# Designing a minibinder for a mussel TIR domain, one mutation at a time

The surface this binder covers is a mixed one. Greasy, aromatic patches sit beside a cluster of acidic residues, with a helix running along one edge. It belongs to a TIR domain-containing protein from the mussel *Dreissena polymorpha*; TIR domains are best known for relaying signals in innate immunity. The sequence used here may be one domain of a longer protein.

Target sequence: MRKNENNRVNALRRLRAGDGDSEFAVFFAFSCRDDAFVSEHVVGPLRDHLKRAVGTDRDLLCVGDENFCFGRSIHDEVISCLRRSRLVVVLLSNEFLNSGFCKLEIDLALQLGKPVILMIKDQVTEELMSPSIAMLYRTNTRILWTRHGGDYILKSTWDNVVKSIIDTVSNKECVKRTNYATFQ

The binder is a minibinder of 64 residues that meets the target with two helices.

Starting binder sequence: MSKKEKFIEKFEFQAEIFIYRVELFLLYAEKNNEEISEEELLDHIEAEGEYAIRKLEKFLKKLQ

In silico complex, binder last:
Amino acid sequence: MRKNENNRVNALRRLRAGDGDSEFAVFFAFSCRDDAFVSEHVVGPLRDHLKRAVGTDRDLLCVGDENFCFGRSIHDEVISCLRRSRLVVVLLSNEFLNSGFCKLEIDLALQLGKPVILMIKDQVTEELMSPSIAMLYRTNTRILWTRHGGDYILKSTWDNVVKSIIDTVSNKECVKRTNYATFQ
Amino acid sequence: MSKKEKFIEKFEFQAEIFIYRVELFLLYAEKNNEEISEEELLDHIEAEGEYAIRKLEKFLKKLQ
């Protein structure tokens, strides 16, 4: 008997409730130079498909500093938003790799044990990658875009993207009791 | 809070983000022993500034 369906049911229930680390399904990390692409192509569809897949009206997508609280340090707000998110999706680009802020976000996500899924719209230079990003690039499922007539087209469907996200969240449900509290 | 006070709060926050991100750009360049030309620095500042302006414009529309 597989435990994957129980983990999936539990993950969805926690996302609908929105408590603790499940306020958001996704923290979406991207370079400011990619903001136009993210605003035009990613935020709307991803937000809508997440709501449908989880079965909630709550917004499950944390989009960078739009969710930060005023009057708090930027560093602490990154940590807070990461803690309240089940996983991180990174728009990996050469612009991302040249951003100290984006590198900080990834390092913090990995320190907090958050799964990272890579989204790629353009060719990236592997020589620019840190060892941790290079490992993720080589080992993880990637969400890919292609150019068609000057526009960007998702190579999969948003339903498949969101299914991959939910599957990743559900698998971490299985390992969530592996002594996170003992590391701190 | 008045609309003016809300805008000032958002503007100050957006300026903090701008400053922090530019500082991290310079910090990472120093760590990697990379010389940053004046043109490269200004290009990065412009990109972060354009981002900050877009966020302020979005905020002003919500205040309507």

On the target, the greasy part includes Phe68, Phe70, Ile74, Phe101 and Leu104. The acidic part includes Asp35, Asp65 and Glu66, with Asp107 further along. In the starting model, helix 1 of the binder lies mostly over the greasy part, using residues such as Phe13, Ile17, Tyr20 and Leu24. Helix 2 brings Tyr51, Arg54, Lys55 and Lys58 to the acidic part, while its Asp43 pairs with the target's Arg33.

All structures and binding outcomes below were computed by a prediction model; none was measured. Each candidate is compared with the parent sequence, meaning the best design so far.

## 1. F13Y and Y20H

Both mutations fall on helix 1. With the parent sequence as the baseline, F13Y plus Y20H was predicted to lower affinity for the target. In the parent, the binder's Phe13 sat against Phe68, Cys69, Phe70 and Ile74, and its Tyr20 against Ile74 and Phe101. The model could not place either new side chain reliably, so the contacts offer no explanation, and the two effects cannot be separated. The parent stayed as it was.

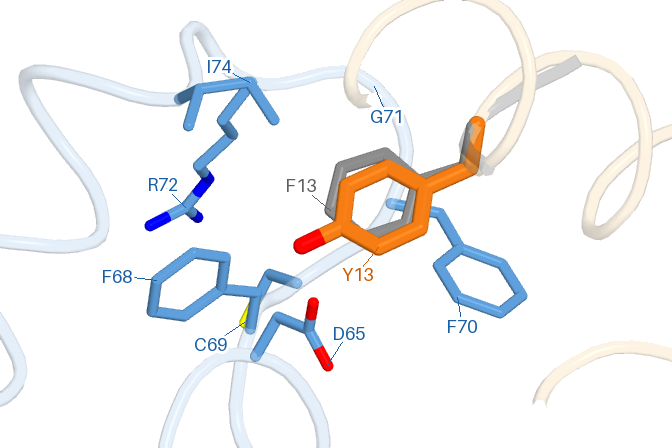
F13Y, laid onto the parent's pose, with the old side chain in gray, the new one in orange, and target residues including Phe68, Phe70 and Ile74 in blue. In every panel, a dashed line is a polar contact in that particular model; only those that persist from model to model count as bonds in the text.

## 2. E9R

This mutation swaps a negative charge for a positive one near the start of helix 1. Predicted binding with E9R held steady. Glu9 had rested against the target's Phe70, and Arg9 did the same. Phe70 is uncharged, which may be why reversing the charge mattered so little. The parent kept Glu9.

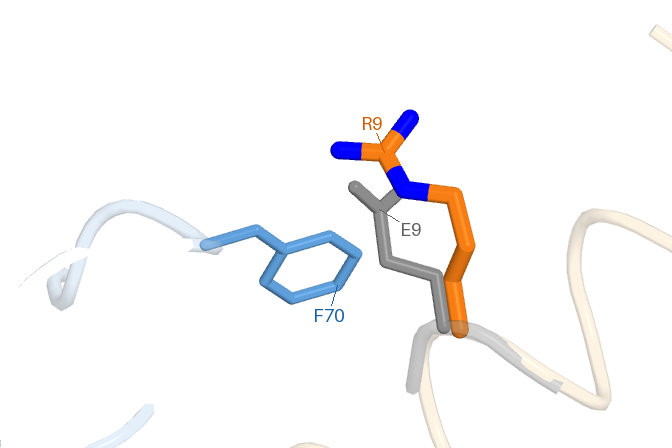
E9R beside the target's Phe70.

## 3. F13H

Here position 13 on helix 1 changed alone, from phenylalanine to histidine. Of the two, the better predicted binder was the variant. Phe13 had touched Phe68, Cys69, Phe70 and Ile74; His13 kept only Phe68 and Phe70. Histidine is smaller and more polar but still aromatic, so it can plausibly sit against those two rings. Why it should do better with less contact is not something the model's contacts explain. His13 was carried forward.

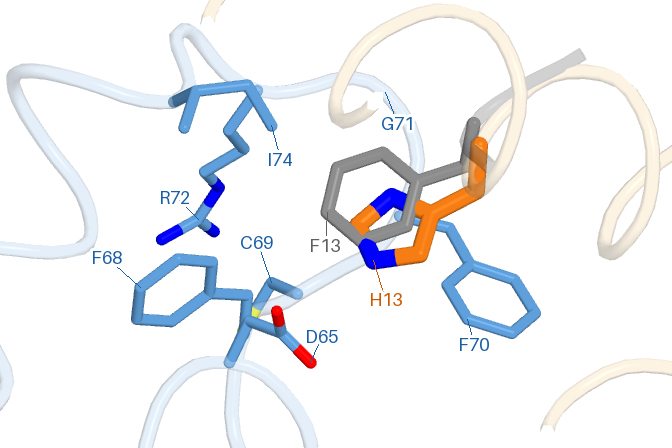
F13H near Phe68, Phe70 and Ile74 of the target.

## 4. I17V and K55T

One mutation trimmed a greasy side chain on helix 1; the other replaced a lysine on helix 2 with threonine. Judged against the parent sequence, the variant's predicted hold on the target was looser. Val17 still packed against Asp65 and Ile74, as Ile17 had. Lys55 had formed salt bridges with Asp35 and Glu66, whereas Thr55 only grazed Asp65. Threonine is short and uncharged, so the lost charge pairing may have contributed, though the pair was never split. Nearby, Arg21 also lost its salt bridge with Asp65. Neither mutation was kept.

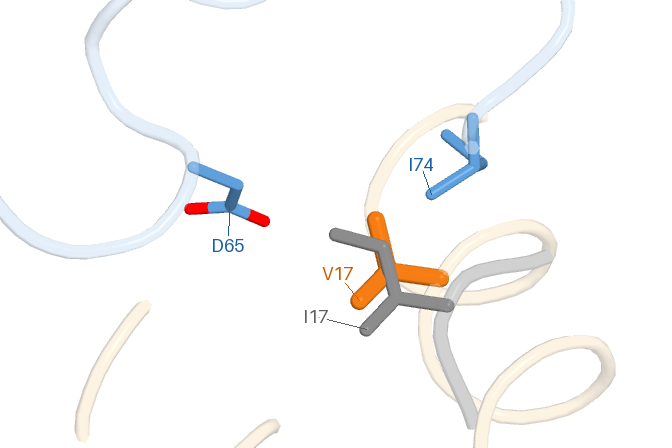
I17V beside Asp65 and Ile74 of the target.

## 5. L24I and K58R

L24I reshapes a greasy side chain on helix 1, and K58R exchanges one positive residue for another on helix 2. The binder carrying both was predicted to outperform the parent sequence. Ile24 kept Gly100 and Phe101 and added Leu104. Lys58 had paired with Glu66; Arg58 instead paired with Asp35 and hydrogen-bonded to Ser39. Arginine's larger charged group can serve several polar partners, which may have helped, but the gain belongs to the pair. Tyr28 also picked up a hydrogen bond to Asp107. Both mutations were carried forward.

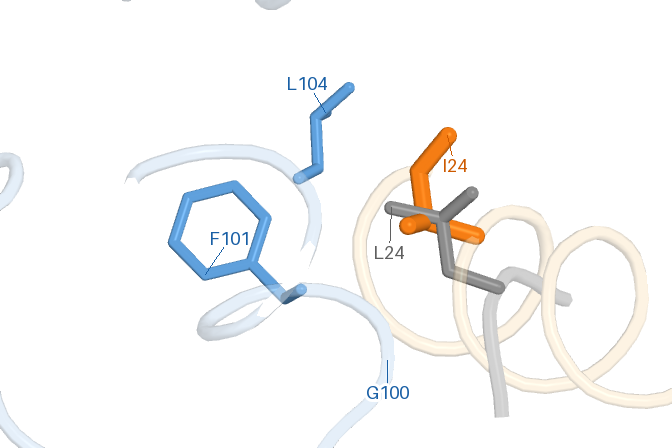
L24I with Gly100, Phe101 and Leu104 of the target.

## 6. Y51K

Tyr51 sits on helix 2, where K51 would put a flexible positive chain in place of an aromatic ring. The mutation was predicted to leave the design a much weaker binder. Tyr51 had packed against Cys32 and Asp35 and hydrogen-bonded to Asp65. The model gave Lys51 no dependable position. Acidic neighbors might seem to invite a lysine, but the loss of the flat aromatic surface probably outweighed any attraction. Tyr51 stayed.

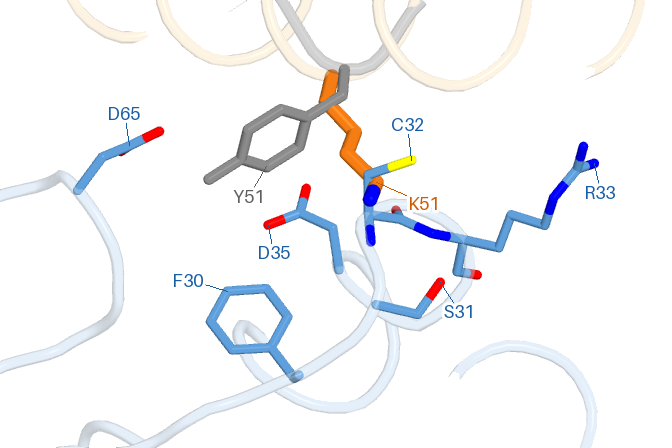
Y51K, laid onto the parent's pose, near Cys32, Asp35 and Asp65 of the target.

## 7. Y20N

This mutation shrinks the tyrosine at the middle of helix 1 to asparagine. With the parent sequence as the baseline, Y20N was predicted to lower affinity sharply. Tyr20 had packed against Ile74, His75, Phe101 and Leu104, with a hydrogen bond to His75. Asn20 kept only Ile74. The likely reason is size: asparagine is too small to cover that greasy ground. A regained salt bridge between Arg21 and Asp65 did not make up for it. The parent kept Tyr20.

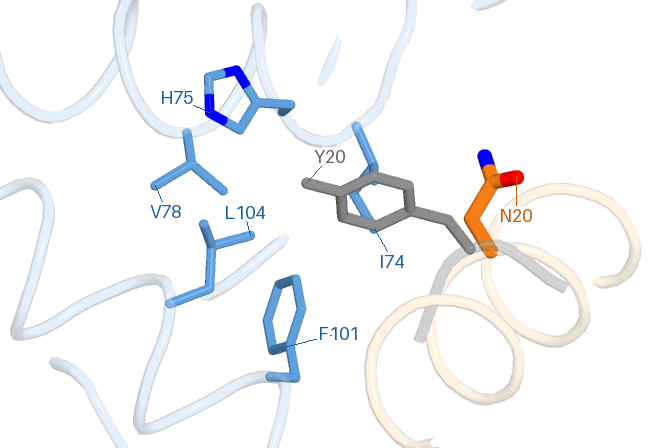
Y20N near Ile74, His75, Phe101 and Leu104 of the target.

## 8. Y20E

The same position was now given a negatively charged glutamate. Predicted binding with Y20E worsened. Glu20 touched Ser73 and Ile74, and its side chain hydrogen-bonded to the backbone of Ile74. It lost His75, Phe101 and Leu104. A charged side chain is a poor match for a largely greasy pocket, so the new hydrogen bond was probably too little compensation. Tyr20 remained.

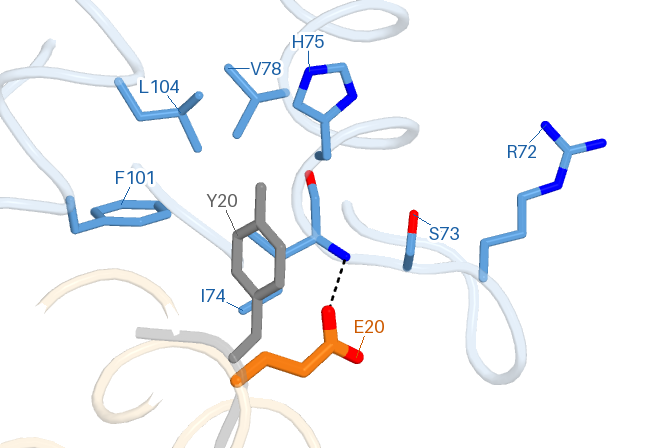
Y20E near Ser73, Ile74, His75 and Phe101 of the target.

## 9. A47T

Ala47 lies on helix 2, facing the target's Arg33. Of the two, the better predicted binder was the parent sequence. Thr47 still packed against Arg33 and even gained a hydrogen bond to it, while neighboring Glu48 lost its contact with Cys32. Threonine's extra bulk may disturb a close fit here, but the contacts alone don't settle it. Ala47 was retained.

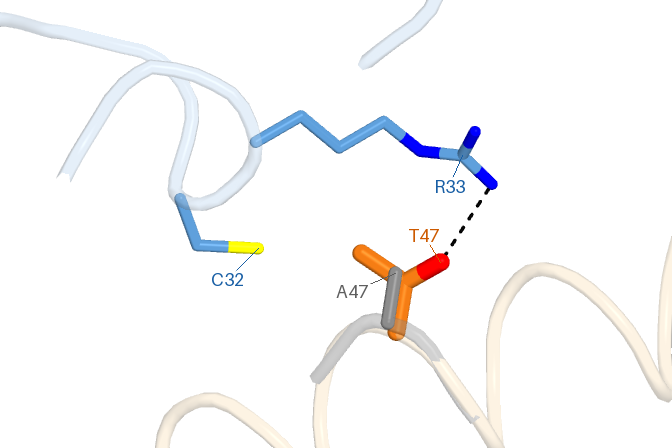
A47T beside Cys32 and Arg33 of the target.

## 10. Y28F and K31E

Toward the end of helix 1, Y28F removes a hydroxyl group and K31E reverses a charge. Judged against the parent sequence, the variant's predicted hold was looser. Tyr28 had hydrogen-bonded to Asp107 and packed along Gly100, Lys103 and Leu104; Phe28 kept only Gly100 and Lys103. Lys31 had formed a salt bridge with Asp107, and Glu31 found no lasting partner. Two negative charges repel, and phenylalanine cannot hydrogen-bond through its side chain, so either change could have hurt. The parent went on unchanged.

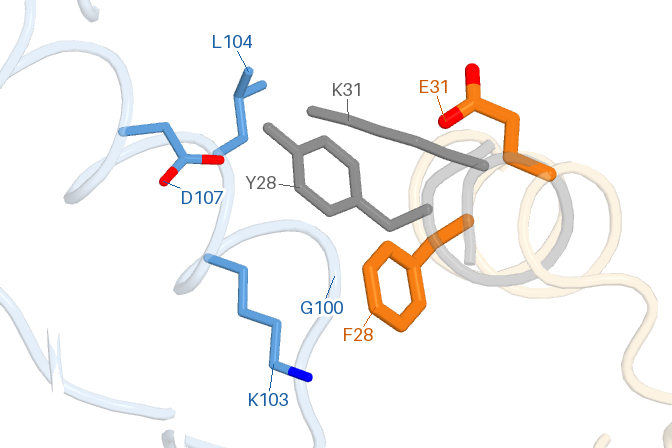
Y28F and K31E near Gly100, Lys103, Leu104 and Asp107 of the target.

## 11. R54Y

On helix 2, this mutation trades a positive charge for an aromatic ring. The binder carrying R54Y was predicted to underperform the parent sequence by a wide margin. Arg54 had paired with Asp35, and its side chain had hydrogen-bonded to the backbone of Cys32. Tyr54 still lay against Asp35 but made neither polar link. Arg58 lost its hold on Asp35 and Ser39 as well. An uncharged ring cannot replace a salt bridge, which probably explains much of the drop. Arg54 stayed.

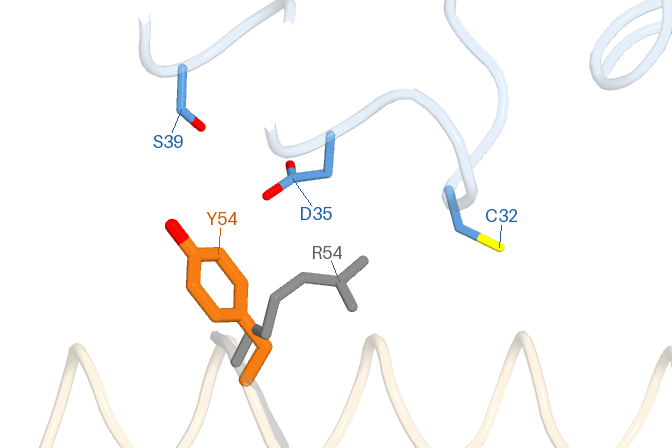
R54Y near Cys32, Asp35 and Ser39 of the target.

## 12. Y51F

Position 51 came up again, this time losing only its hydroxyl group. Y51F was predicted to leave the design an equally good binder. Phe51 gave up the hydrogen bond to Asp65 but kept Cys32 and Asp35 and added Phe30. It seems the ring matters more here than the hydroxyl, in keeping with the poor showing of lysine. With no gain, the parent kept Tyr51.

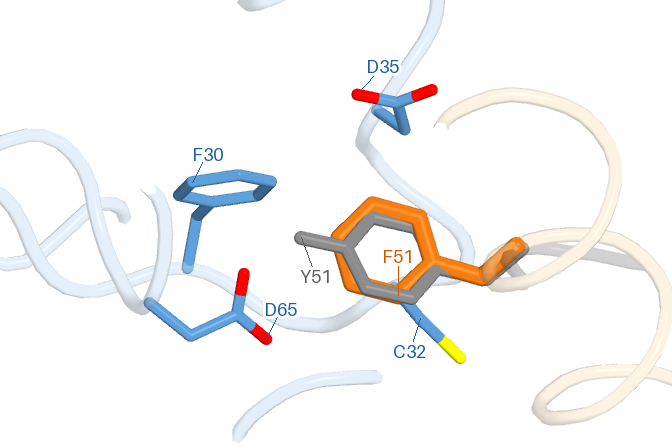
Y51F near Phe30, Cys32, Asp35 and Asp65 of the target.

## 13. R21L

Arg21, on helix 1, became a leucine. With the parent sequence as the baseline, R21L was predicted to lower affinity drastically. Arg21 had packed against the target's Phe101, and the model could not settle where Leu21 would go. Leucine is shorter and carries no charge, so it may miss both that contact and the pull of nearby Asp65, but this is tentative. Arg21 was kept.

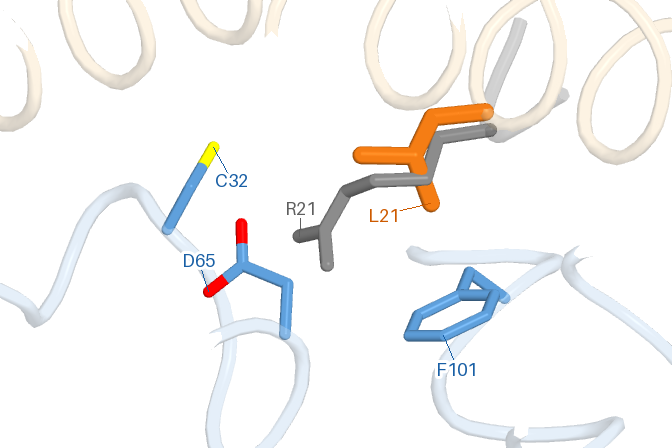
R21L near Cys32, Asp65 and Phe101 of the target.

## 14. Y20H

Histidine had been tried at position 20 earlier, alongside another mutation; here it stood alone. Predicted binding with Y20H worsened greatly. His20 kept Ile74 but lost His75, Phe101 and Leu104, and Arg58 lost its hydrogen bond to Ser39. Histidine is aromatic too, so the shortfall is more likely one of size than of aromaticity. Tyr20 stayed in the parent.

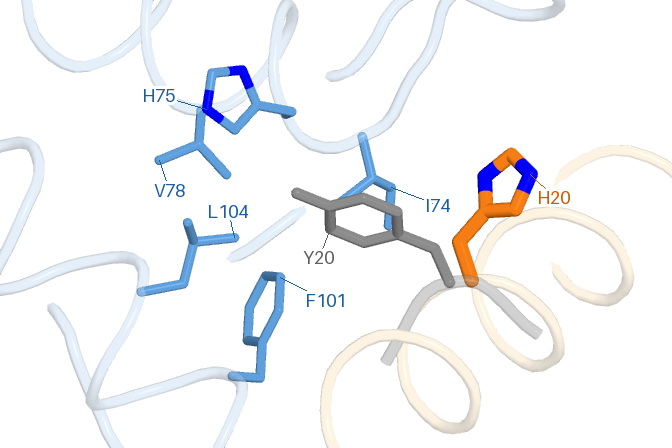
Y20H near Ile74, His75, Phe101 and Leu104 of the target.

## 15. E9K and H13L

Both mutations sit near the start of helix 1, by the target's phenylalanines. Of the parent sequence and this variant, neither was predicted to be the better binder. Lys9 stayed against Phe70, as Glu9 had. Leu13 held on to Phe68 but let go of Phe70. Leucine is greasy enough to suit Phe68, which may be why little changed, though opposing effects could also have canceled out. The parent was left alone.

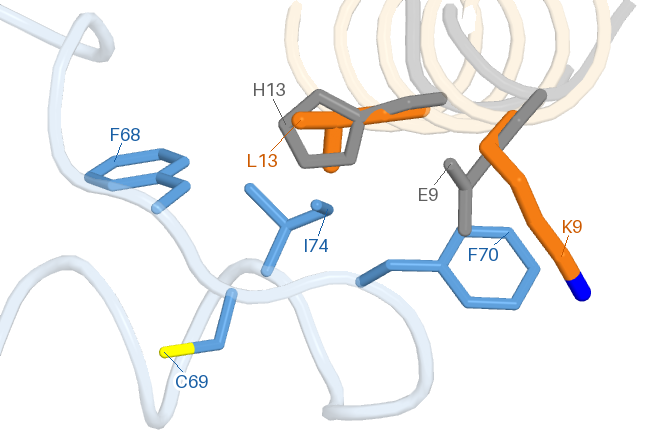
E9K and H13L near Phe68, Cys69, Phe70 and Ile74 of the target.

## 16. E9F and Y20T

This candidate put an aromatic residue at position 9 and a small polar one at position 20. Judged against the parent sequence, its predicted hold on the target was far looser. Phe9 still met Phe70, while Thr20 kept only Ile74 of everything Tyr20 had touched. Threonine's small size makes Y20T the likelier culprit, but the pair was not tested apart. Neither mutation was adopted.

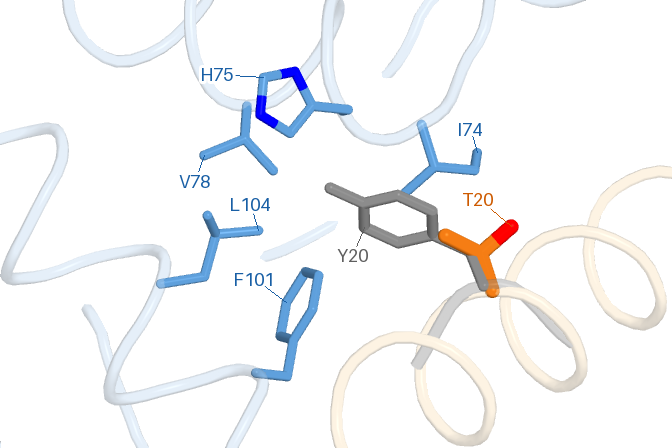
Y20T near Ile74, His75, Phe101 and Leu104 of the target.

## 17. F25N

Phe25 sits on helix 1, at the rim of the interface. The binder carrying F25N was predicted to outperform the parent sequence. Phe25 had only brushed Asn98 and Gly100. The side chain of Asn25 hydrogen-bonded to the backbone of Gly100 and Phe101, although Ile24 lost its contact with Gly100. A polar amide suits exposed backbone groups, which probably accounts for the gain. Asn25 was carried forward.

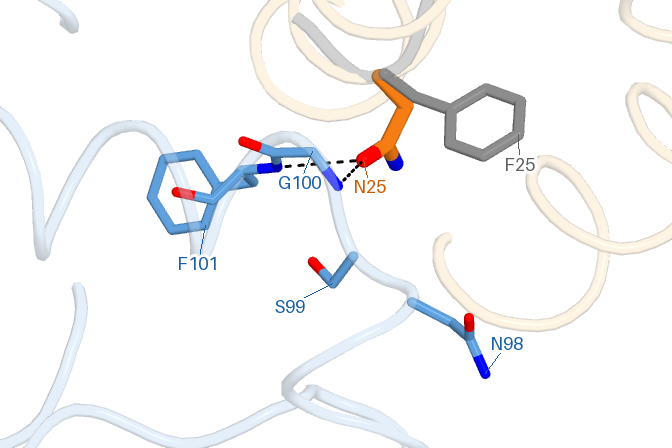
F25N near Asn98, Gly100 and Phe101 of the target.

## 18. E9R and K55Q

E9R returned, now joined on helix 2 by K55Q, which removes a positive charge. Together they were predicted to leave the design a stronger binder. Arg9 rested on Phe70 just as Glu9 had. Lys55's salt bridge with Asp65 became a hydrogen bond from Gln55, and Lys10 formed a new salt bridge with Asp65. Perhaps glutamine's neutral side chain left Asp65 free to pair with Lys10, but the two mutations were not separated. Both joined the parent sequence.

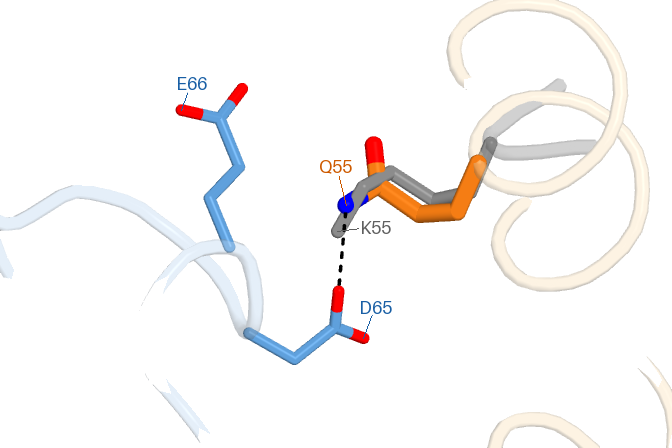
K55Q near Asp65 and Glu66 of the target.

## The overall best design

The best design carries E9R, F13H, L24I, F25N, K55Q and K58R. It was predicted to bind far better than the starting binder, and the model was confident in its interface.

Final binder sequence: MSKKEKFIRKFEHQAEIFIYRVEINLLYAEKNNEEISEEELLDHIEAEGEYAIRQLERFLKKLQ

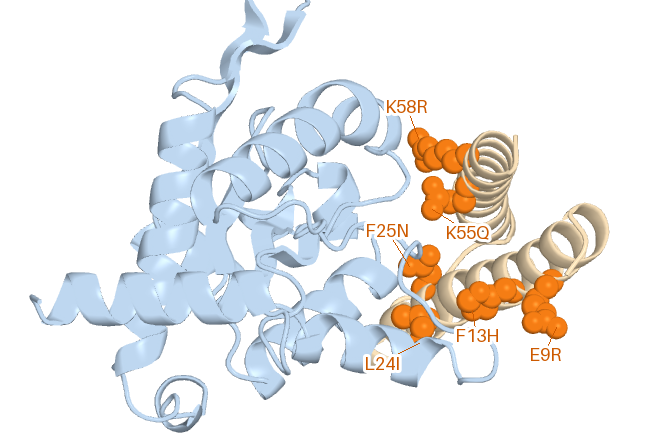
The whole final complex, with the target in pale blue, the binder in pale orange, and the side chains that differ from the start as orange spheres.

## What this target wants from a binder

The predictions favor a large aromatic side chain over the greasy ground of Ile74, His75, Phe101 and Leu104. Tyr20 fills that role, and asparagine, glutamate and histidine each fell short alone; threonine did so in company. Position 51 also favors an aromatic ring, against Cys32 and Asp35. Tyrosine and phenylalanine were predicted to serve equally well there, and lysine badly.

Near Asp35, the predictions favor arginine at position 54; tyrosine there gave up its polar links. Arg58 adds to this grip, though its benefit was seen only together with L24I. Arg21 also looks worth keeping, at least over leucine. At position 55, a side chain long enough to reach Asp65 seems preferable to a short threonine, but both mutations tested there came with a partner.

At position 25, by the exposed backbone of Gly100 and Phe101, a small polar asparagine is favored over a phenylalanine that hardly makes contact. Close to Asp107, the safer choice is to keep Tyr28 and Lys31 and avoid adding negative charge, although their roles were not separated. Position 47 favors alanine over the bulkier threonine.

Other positions look more forgiving. Position 9 accepted arginine alone with no predicted loss, and position 13 favored histidine over phenylalanine for reasons the contacts leave open. For a new binder, the predictions favor securing the aromatic anchors and the arginine at Asp35 first, then looking for polar side chains that can reach exposed backbone at the rim.